The target is a tRNA methyltransferase from Bacillales, possibly just one domain of it.

Target sequence: MKIFENIINHKVSTITTEELLKYAKQFQISINQTQAKQIANYLRGKQVNIFQDSERSKIIKEIAKIAGPDTAREVNKLFMQFTK

Starting nanobody, numbered sequentially along the chain: QVQLVESGGGLVQAGGSLRLSCAVSGRTGGIMAIGWFRQAPGKEREFVATIITRVGLPLYADSVKGRFTISRDTAKNMVFLQMNSLKIEDTALYYCAVASRLRSRGSSDFDPIDYWGQGTQVTVSS

The two are predicted to dock like this:
Amino acid sequence: MKIFENIINHKVSTITTEELLKYAKQFQISINQTQAKQIANYLRGKQVNIFQDSERSKIIKEIAKIAGPDTAREVNKLFMQFTK
Amino acid sequence: QVQLVESGGGLVQAGGSLRLSCAVSGRTGGIMAIGWFRQAPGKEREFVATIITRVGLPLYADSVKGRFTISRDTAKNMVFLQMNSLKIEDTALYYCAVASRLRSRGSSDFDPIDYWGQGTQVTVSS
């Protein structure tokens, strides 16, 4: 497994509510504090590989449930800039 | 092929600062991430900091967050690591590394290739 992919996947699995809000603001993605907490709790402790299409899709579907389809679409665009 | 040359290492007292440089040359168009890793004697190589180039996102190891800053000069193909408030445990051989993506023939998948520099020694004394 590539070392930079491991770093990014680790960051996803350890992201805090505060970090998620910071990145959302930086990338102009609409997420409030309650939604960020729910997303961070969903991601925490999972050994996800966002470089795998099926695993990435599961994350995007959960974000759509928590924060709506428009936010999920914007997060997917960000992930695609890095994974595809 | 990507070539990486680190510089800026040296001896510094605890609490001091150093700035590491990495010159990146060769086939640079596929670079997805540029970063710094370090290895102390008898320890595994560990992540320090990276920039995700397409989005300009810096990521840091918890042990250096708030003390180290990674930056990039794209015009000069240079990456820098500003290291402040240095501690004895920061002593290590510091490597510049890149992840480069090559499109596989007949496939939409990309196979990132990691390239490494030869390293520059940082020694922090009390």

Every structure and outcome here reflects a computed view of the interface rather than a lab measurement.

## Trial 1: Val55Ile

Does Val55Ile, in the binder's CDR2 loop, gain or lose affinity compared with the starting design? It gains predicted affinity and becomes the best design so far. Valine sits against the target's Phe27, Leu78 and Gln81. Isoleucine keeps those neighbours and also reaches Phe82, so its extra carbon probably fills this largely hydrophobic patch more completely.

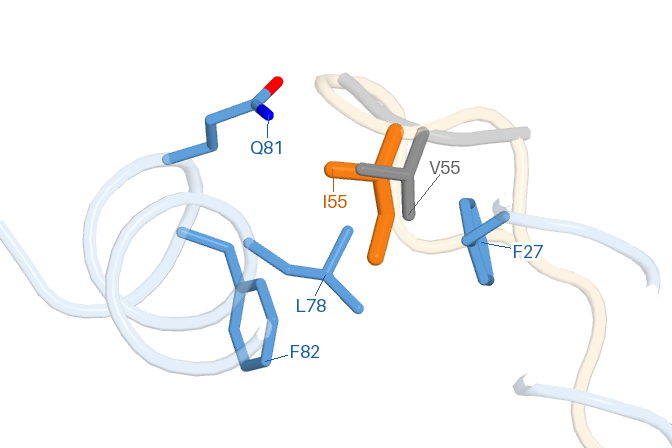
Val55Ile beside target Phe27, Leu78, Gln81 and Phe82, with the old side chain gray, the new one orange and target residues blue. Throughout, dashed lines are the polar contacts of just the one model drawn; a bond that most other predictions lack is treated as absent in the text.

## Trial 2: Arg54Lys

Does Arg54Lys, next door in CDR2, outperform the best design so far? No, they are predicted to bind alike, and arginine stays. Arginine hydrogen-bonds to the backbone of target Lys84, while lysine rests against target Gln81. One long, positive side chain seems able to stand in for another.

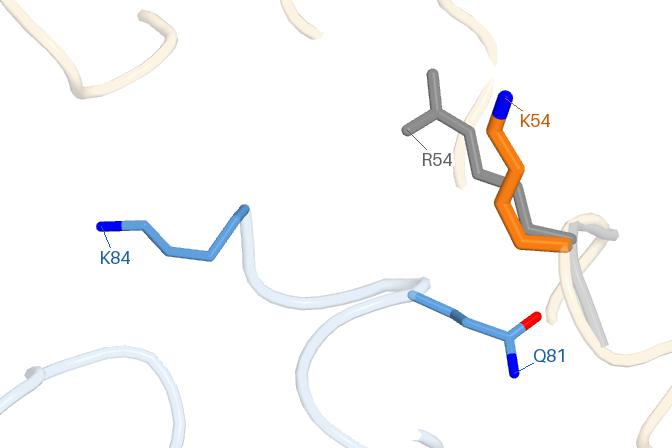
Arg54Lys with target Gln81 and Lys84.

## Trial 3: Ala99Gly

Would you expect Ala99Gly, in CDR3, to help the binder engage the target? Yes, it is predicted to help, and it is carried forward. Alanine contacts target Met1 and Phe4, whereas glycine only grazes Phe4. Elsewhere, however, binder Met32 gains target Ile8 and Phe51, and binder Arg101 also meets Phe51. Removing a methyl group may give these neighbours room to settle.

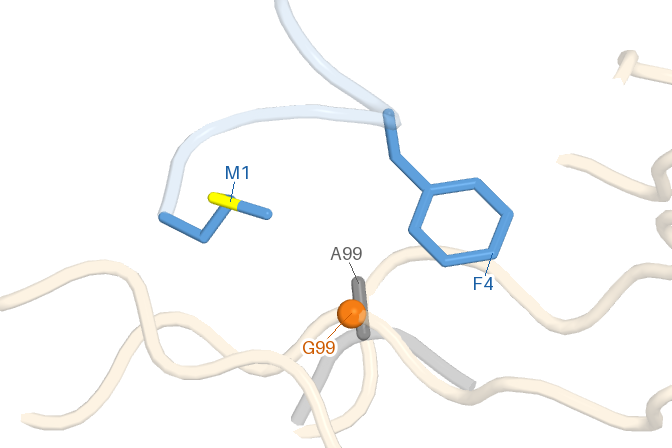
Ala99Gly with target Met1 and Phe4.

## Trial 4: Ile52Tyr, Leu57Phe and Ala97Ser

Is affinity gained or lost with Ile52Tyr and Leu57Phe in CDR2, plus Ala97Ser in CDR3? Predicted affinity falls, and the changes are dropped. Tyrosine keeps isoleucine's contacts with target Ile8 and Phe82, reaches Phe4, and hydrogen-bonds to the backbone of Phe4 and Ile8. Phenylalanine adds target Phe82 to leucine's Tyr23 and Phe27, while serine, like alanine, touches target Phe4.

Yet binder Met32 loses target Ile8 and Phe82, and binder Ile55 loses target Leu78. The larger rings may crowd their neighbours, though no single change can be blamed.

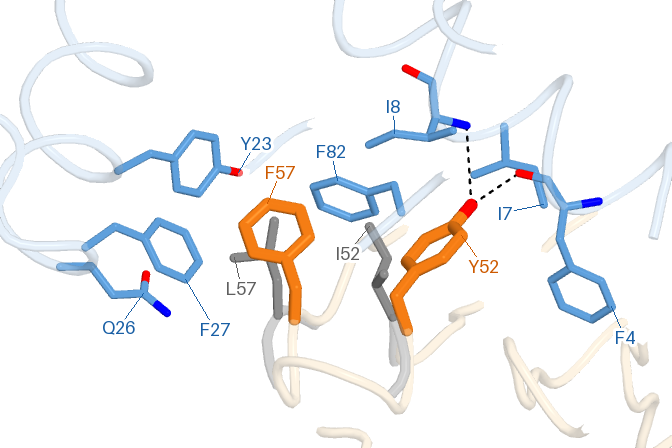
Ile52Tyr and Leu57Phe among target residues including Phe4, Ile8, Tyr23, Phe27 and Phe82.

## Trial 5: Val98Asp

Does Val98Asp, in CDR3, bind better than the best design so far? No, it is predicted to bind far worse, so valine stays. Both side chains only brush target Phe4, but binder Met32 loses target Ile8 and Phe82, and binder Arg54 loses its bond to target Lys84. A charge here may disturb how the nanobody supports its loops.

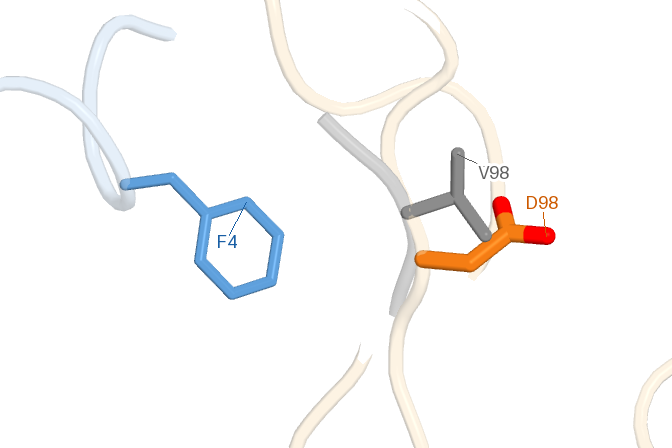
Val98Asp with target Phe4.

## Trial 6: Ile113Phe

Should Ile113Phe, in CDR3, help engagement? No, it is predicted to hinder it severely and is discarded. Isoleucine hardly reaches target Met1, while phenylalanine lies against target Phe4. The binder shifts position, picking up other contacts but separating its Met32 from target Ile8, Phe51 and Phe82. Accommodating the ring apparently costs more than it returns.

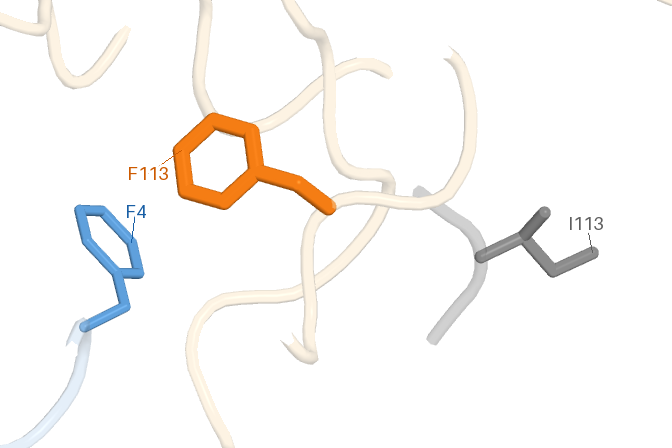
Ile113Phe near target Phe4, with the old binder overlaid on the new pose.

## Trial 7: Arg101Glu

Does Arg101Glu, in CDR3, raise or lower affinity? It lowers predicted affinity, so arginine remains. Arginine forms a salt bridge with target Glu5, leans on Phe51 and hydrogen-bonds to the backbone of Thr83. Glutamate holds no lasting contact, as might be expected of a shorter, negative side chain near another glutamate.

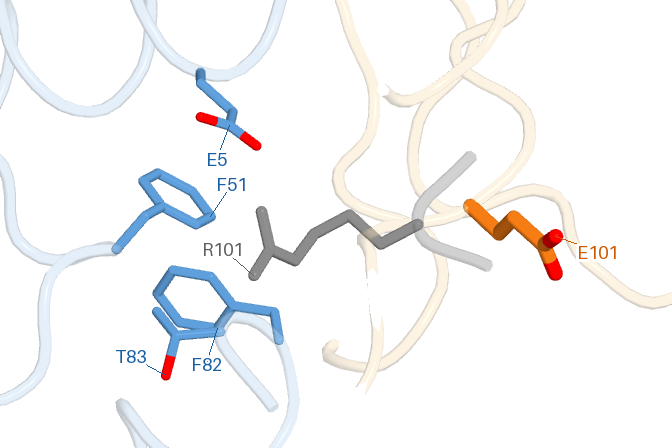
Arg101Glu with target Glu5, Phe51, Phe82 and Thr83.

## Trial 8: Arg101Tyr

Can Arg101Tyr outperform the best design so far? No, its predicted binding is far worse, and it is set aside. In place of arginine's salt bridge, packing and hydrogen bond, tyrosine merely skims target Glu5, Phe51, Phe82 and Lys84. The site seems to reward arginine's flexible reach and positive charge, which a neutral ring lacks.

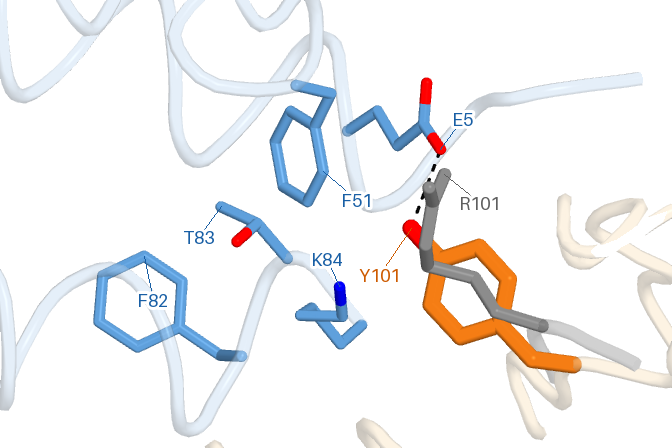
Arg101Tyr with target Glu5, Phe51, Phe82, Thr83 and Lys84.

## Trial 9: Ile52Asp

Would Ile52Asp, in CDR2, help the binder engage? No, modelled engagement suffers greatly, and isoleucine stays. Isoleucine spans target Ile8 and Phe82, while aspartate keeps only Phe82. Binder Met32 also loses target Ile8, Phe51 and Phe82. Stripping water from a carboxylate to place it against this oily surface is probably costly.

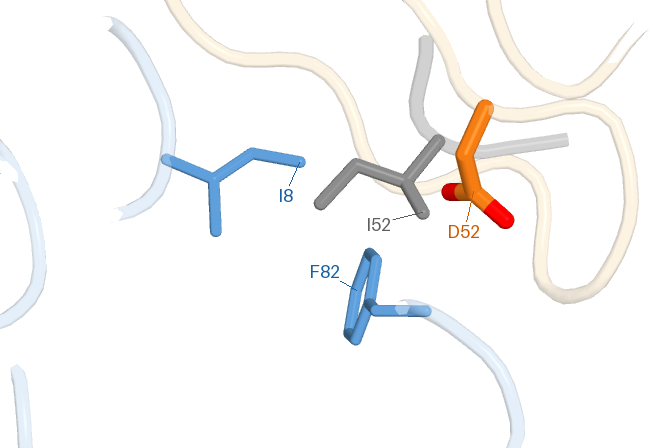
Ile52Asp with target Ile8 and Phe82.

## Trial 10: Arg54Gln

Does Arg54Gln gain or lose affinity? Neither: predicted affinity is conserved, and the design keeps arginine. Glutamine preserves the contact with target Gln81 but lacks the hydrogen bond to the backbone of target Lys84. This suggests that neither that bond nor the positive charge is essential.

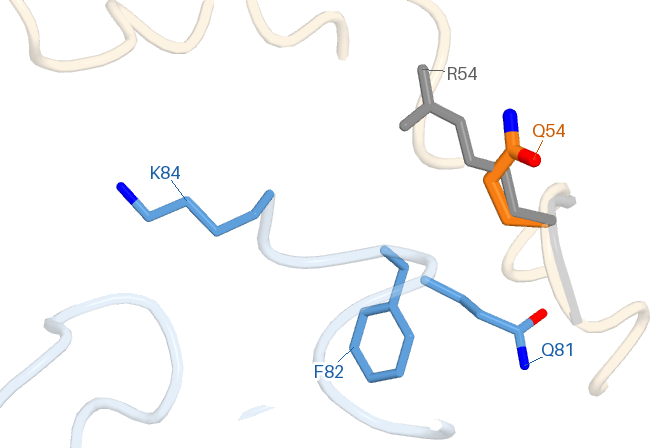
Arg54Gln with target Gln81, Phe82 and Lys84.

## Trial 11: Met32Lys, Ile55Val and Ser107Asp

Do Met32Lys in CDR1, Ile55Val in CDR2 and Ser107Asp in CDR3 together beat the best design so far? No, predicted binding is far worse, and none is kept. Methionine nestles among target Ile8, Phe51 and Phe82, but lysine instead meets target Met1 and bonds to the backbone of Lys84.

Valine retains isoleucine's partners this time, and binder position 107 has no stable contact before or after. Putting a charge in the hydrophobic patch is a plausible cause, but the trial does not isolate it.

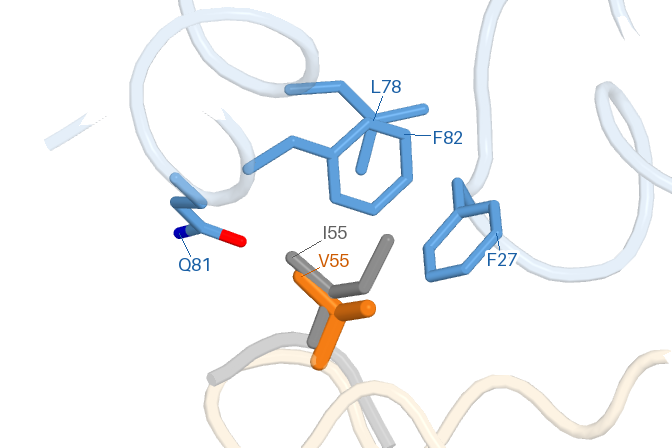
Ile55Val with target Phe27, Leu78, Gln81 and Phe82.

## Trial 12: Met32Leu, Ser108Gly and Pro112Ile

Would you expect Met32Leu in CDR1, with Ser108Gly and Pro112Ile in CDR3, to help? Yes, predicted engagement improves, and all three join the best design so far. Leucine keeps methionine's contacts with target Ile8, Phe51 and Phe82 and adds Phe4. Binder Arg101 also gains packing against target Glu5.

Neither serine nor glycine at 108 holds onto the target, and isoleucine at 112 touches target Lys2 as proline did. Branched leucine may fit the patch better, though altered CDR3 flexibility could matter too.

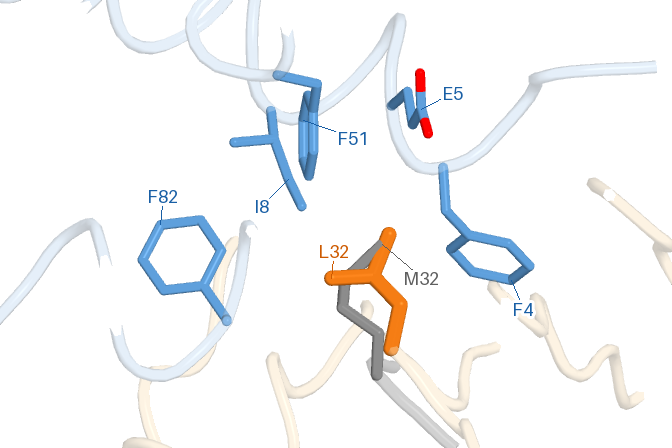
Met32Leu with target Phe4, Glu5, Ile8, Phe51 and Phe82.

## Trial 13: Arg54Thr

Does affinity rise or fall with Arg54Thr? It is predicted to fall sharply, so arginine stays. Threonine trades packing against target Gln81 for a hydrogen bond to its backbone. New bonds appear in CDR3, but binder Leu32 loses target Phe4 and Ile8, and binder Thr50 loses Phe4. Since lysine and glutamine are tolerated, threonine's short, branched shape may be the problem.

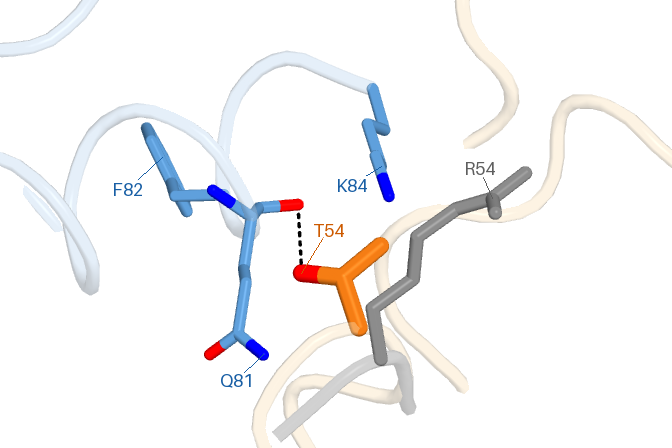
Arg54Thr with target Gln81, Phe82 and Lys84.

## Trial 14: Ile52Thr, Arg101Thr and Phe110Leu

Does Ile52Thr in CDR2, with Arg101Thr and Phe110Leu in CDR3, outperform the best design so far? No, its predicted binding falls far short, and the set is dropped. Binder Thr52 keeps target Phe82 but loses Ile8, and binder Thr101 gives up all of arginine's contacts.

Binder residue 110 leaves target Lys84 for Phe51, Phe82 and Thr83, making a backbone hydrogen bond with Phe51. Binder Leu32 also loses target Phe4 and Ile8. The new contacts apparently cannot offset the losses, though each change's share is unknown.

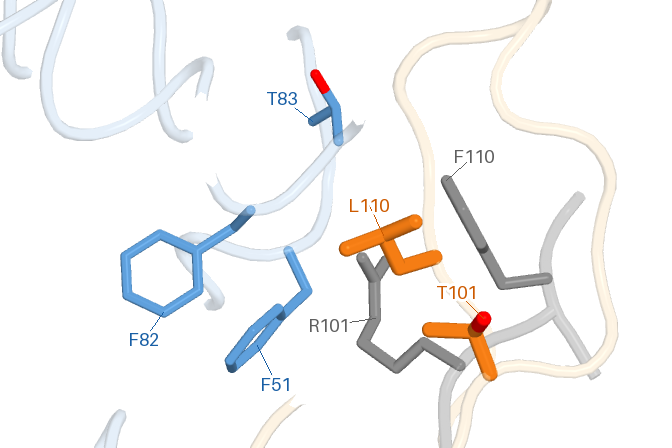
Phe110Leu and Arg101Thr near target Phe51, Phe82 and Thr83, with the old binder overlaid on the new pose.

## Trial 15: Phe110Tyr

Should Phe110Tyr help the binder engage? No, modelled engagement seems unaffected, and phenylalanine is retained. Both rings lie against target Lys84, so the added hydroxyl appears to be tolerated without finding a useful partner.

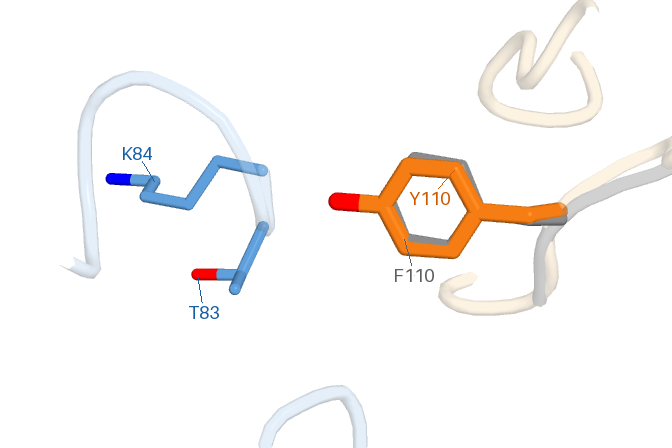
Phe110Tyr with target Thr83 and Lys84.

## Trial 16: Ala33Val

Does Ala33Val, in CDR1, gain or lose affinity? It loses a great deal of predicted affinity, and alanine stays. Either residue touches target Phe4, but with valine present, binder Leu32 loses target Phe4, Ile8 and Phe51. The extra bulk probably pushes its neighbour off the patch.

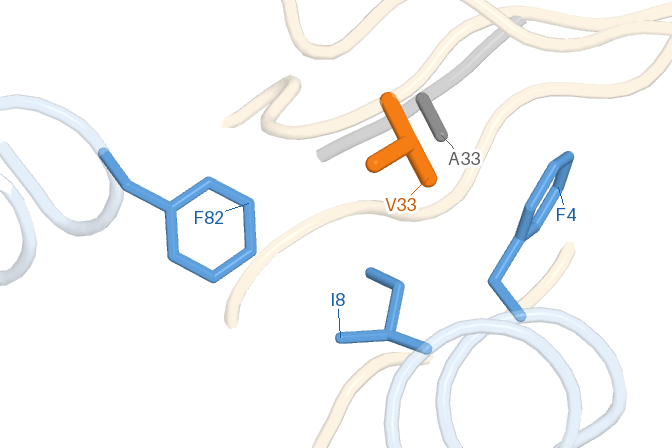
Ala33Val with target Phe4, Ile8 and Phe82.

## Trial 17: Thr50Pro

Does Thr50Pro, in CDR2, improve on the best design so far? No, it is predicted to bind far worse and is discarded. Proline keeps threonine's contact with target Phe4 and adds Ile7, while binder Leu32 loses Phe4. These contacts hardly explain so large a drop. Proline, which restricts the backbone and lacks an amide hydrogen, may distort the strand.

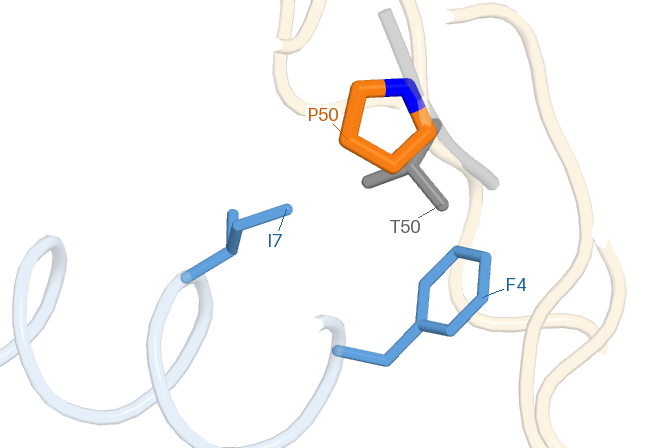
Thr50Pro with target Phe4 and Ile7.

## Trial 18: Leu59Phe

Would you expect Leu59Phe, in CDR2, to help engagement? No, it is predicted to hinder it greatly, so leucine remains. Both side chains rest on target Lys11. Although CDR3 gains contacts, binder Leu32 loses target Phe4 and Ile8, and binder Thr50 loses Phe4. The larger ring may prop the binder away from the hydrophobic centre.

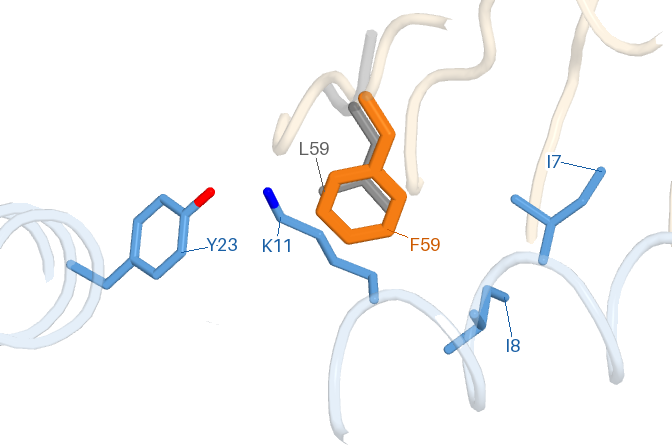
Leu59Phe with target Ile7, Ile8, Lys11 and Tyr23.

## Trial 19: Arg101Leu, Ile112Lys and Asp114Met

Is affinity gained or lost when CDR3 takes Arg101Leu, Ile112Lys and Asp114Met? Predicted affinity drops steeply, and none is kept. Leucine forfeits arginine's contacts and only grazes target Lys84. Lysine at 112 leaves target Lys2 for Met1 and a salt bridge with Glu5. Methionine swaps aspartate's hydrogen bond to the backbone of target Ile3 for packing against Met1, Ile3 and Phe4.

Binder Leu32 meanwhile loses target Phe4, Ile8 and Phe51. A replacement salt bridge seems insufficient to rescue this combination.

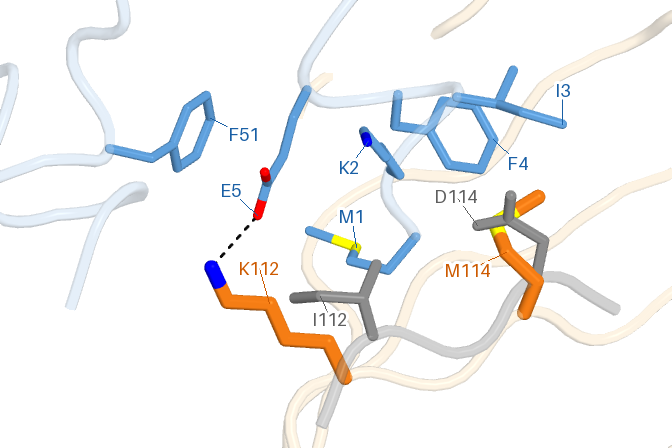
Asp114Met and Ile112Lys with target Met1, Lys2, Ile3, Phe4, Glu5 and Phe51.

## The final design

The overall best comes from trial 12 and carries Met32Leu, Val55Ile, Ala99Gly, Ser108Gly and Pro112Ile. It is predicted to bind far better than the start, with a confidently modelled interface.

Final sequence: QVQLVESGGGLVQAGGSLRLSCAVSGRTGGILAIGWFRQAPGKEREFVATIITRIGLPLYADSVKGRFTISRDTAKNMVFLQMNSLKIEDTALYYCAVGSRLRSRGSGDFDIIDYWGQGTQVTVSS

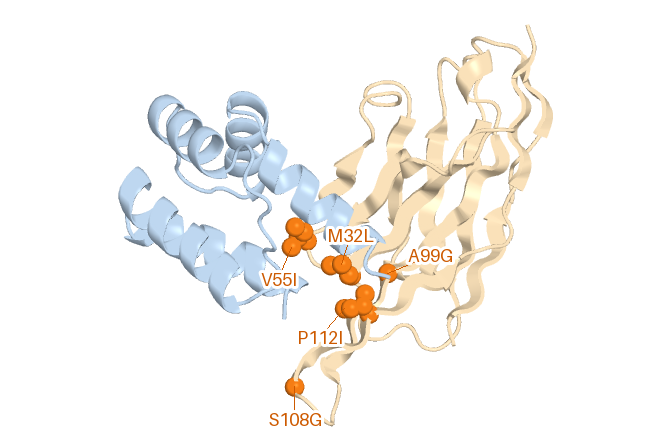
The whole final complex, with the target pale blue, the binder pale orange and side chains that differ from the start as orange spheres.

## What this target wants

The predictions favor well-fitted aliphatic side chains against the target's hydrophobic surface. Binder Leu32 covers target Phe4, Ile8, Phe51 and Phe82, binder Ile52 shares Ile8 and Phe82, and binder Ile55 extends the coverage to target Phe27 and Leu78. The binder's framework residues Phe37, Phe47 and Trp116, never varied here, together cover target Ile3, Phe4 and Ile7.

Around that core, the predictions favor arginine at binder position 101, pairing with target Glu5, and small residues at 33 and 99. Position 54 accepts long polar side chains, and 110 accepts phenylalanine or tyrosine.

They argue against aspartate at binder position 52 or 98, extra bulk at 33, 59 or 113, proline at 50 and threonine at 54. Many poorer variants add contacts while loosening binder residue 32, so the predictions favor protecting that central packing over reaching for new partners.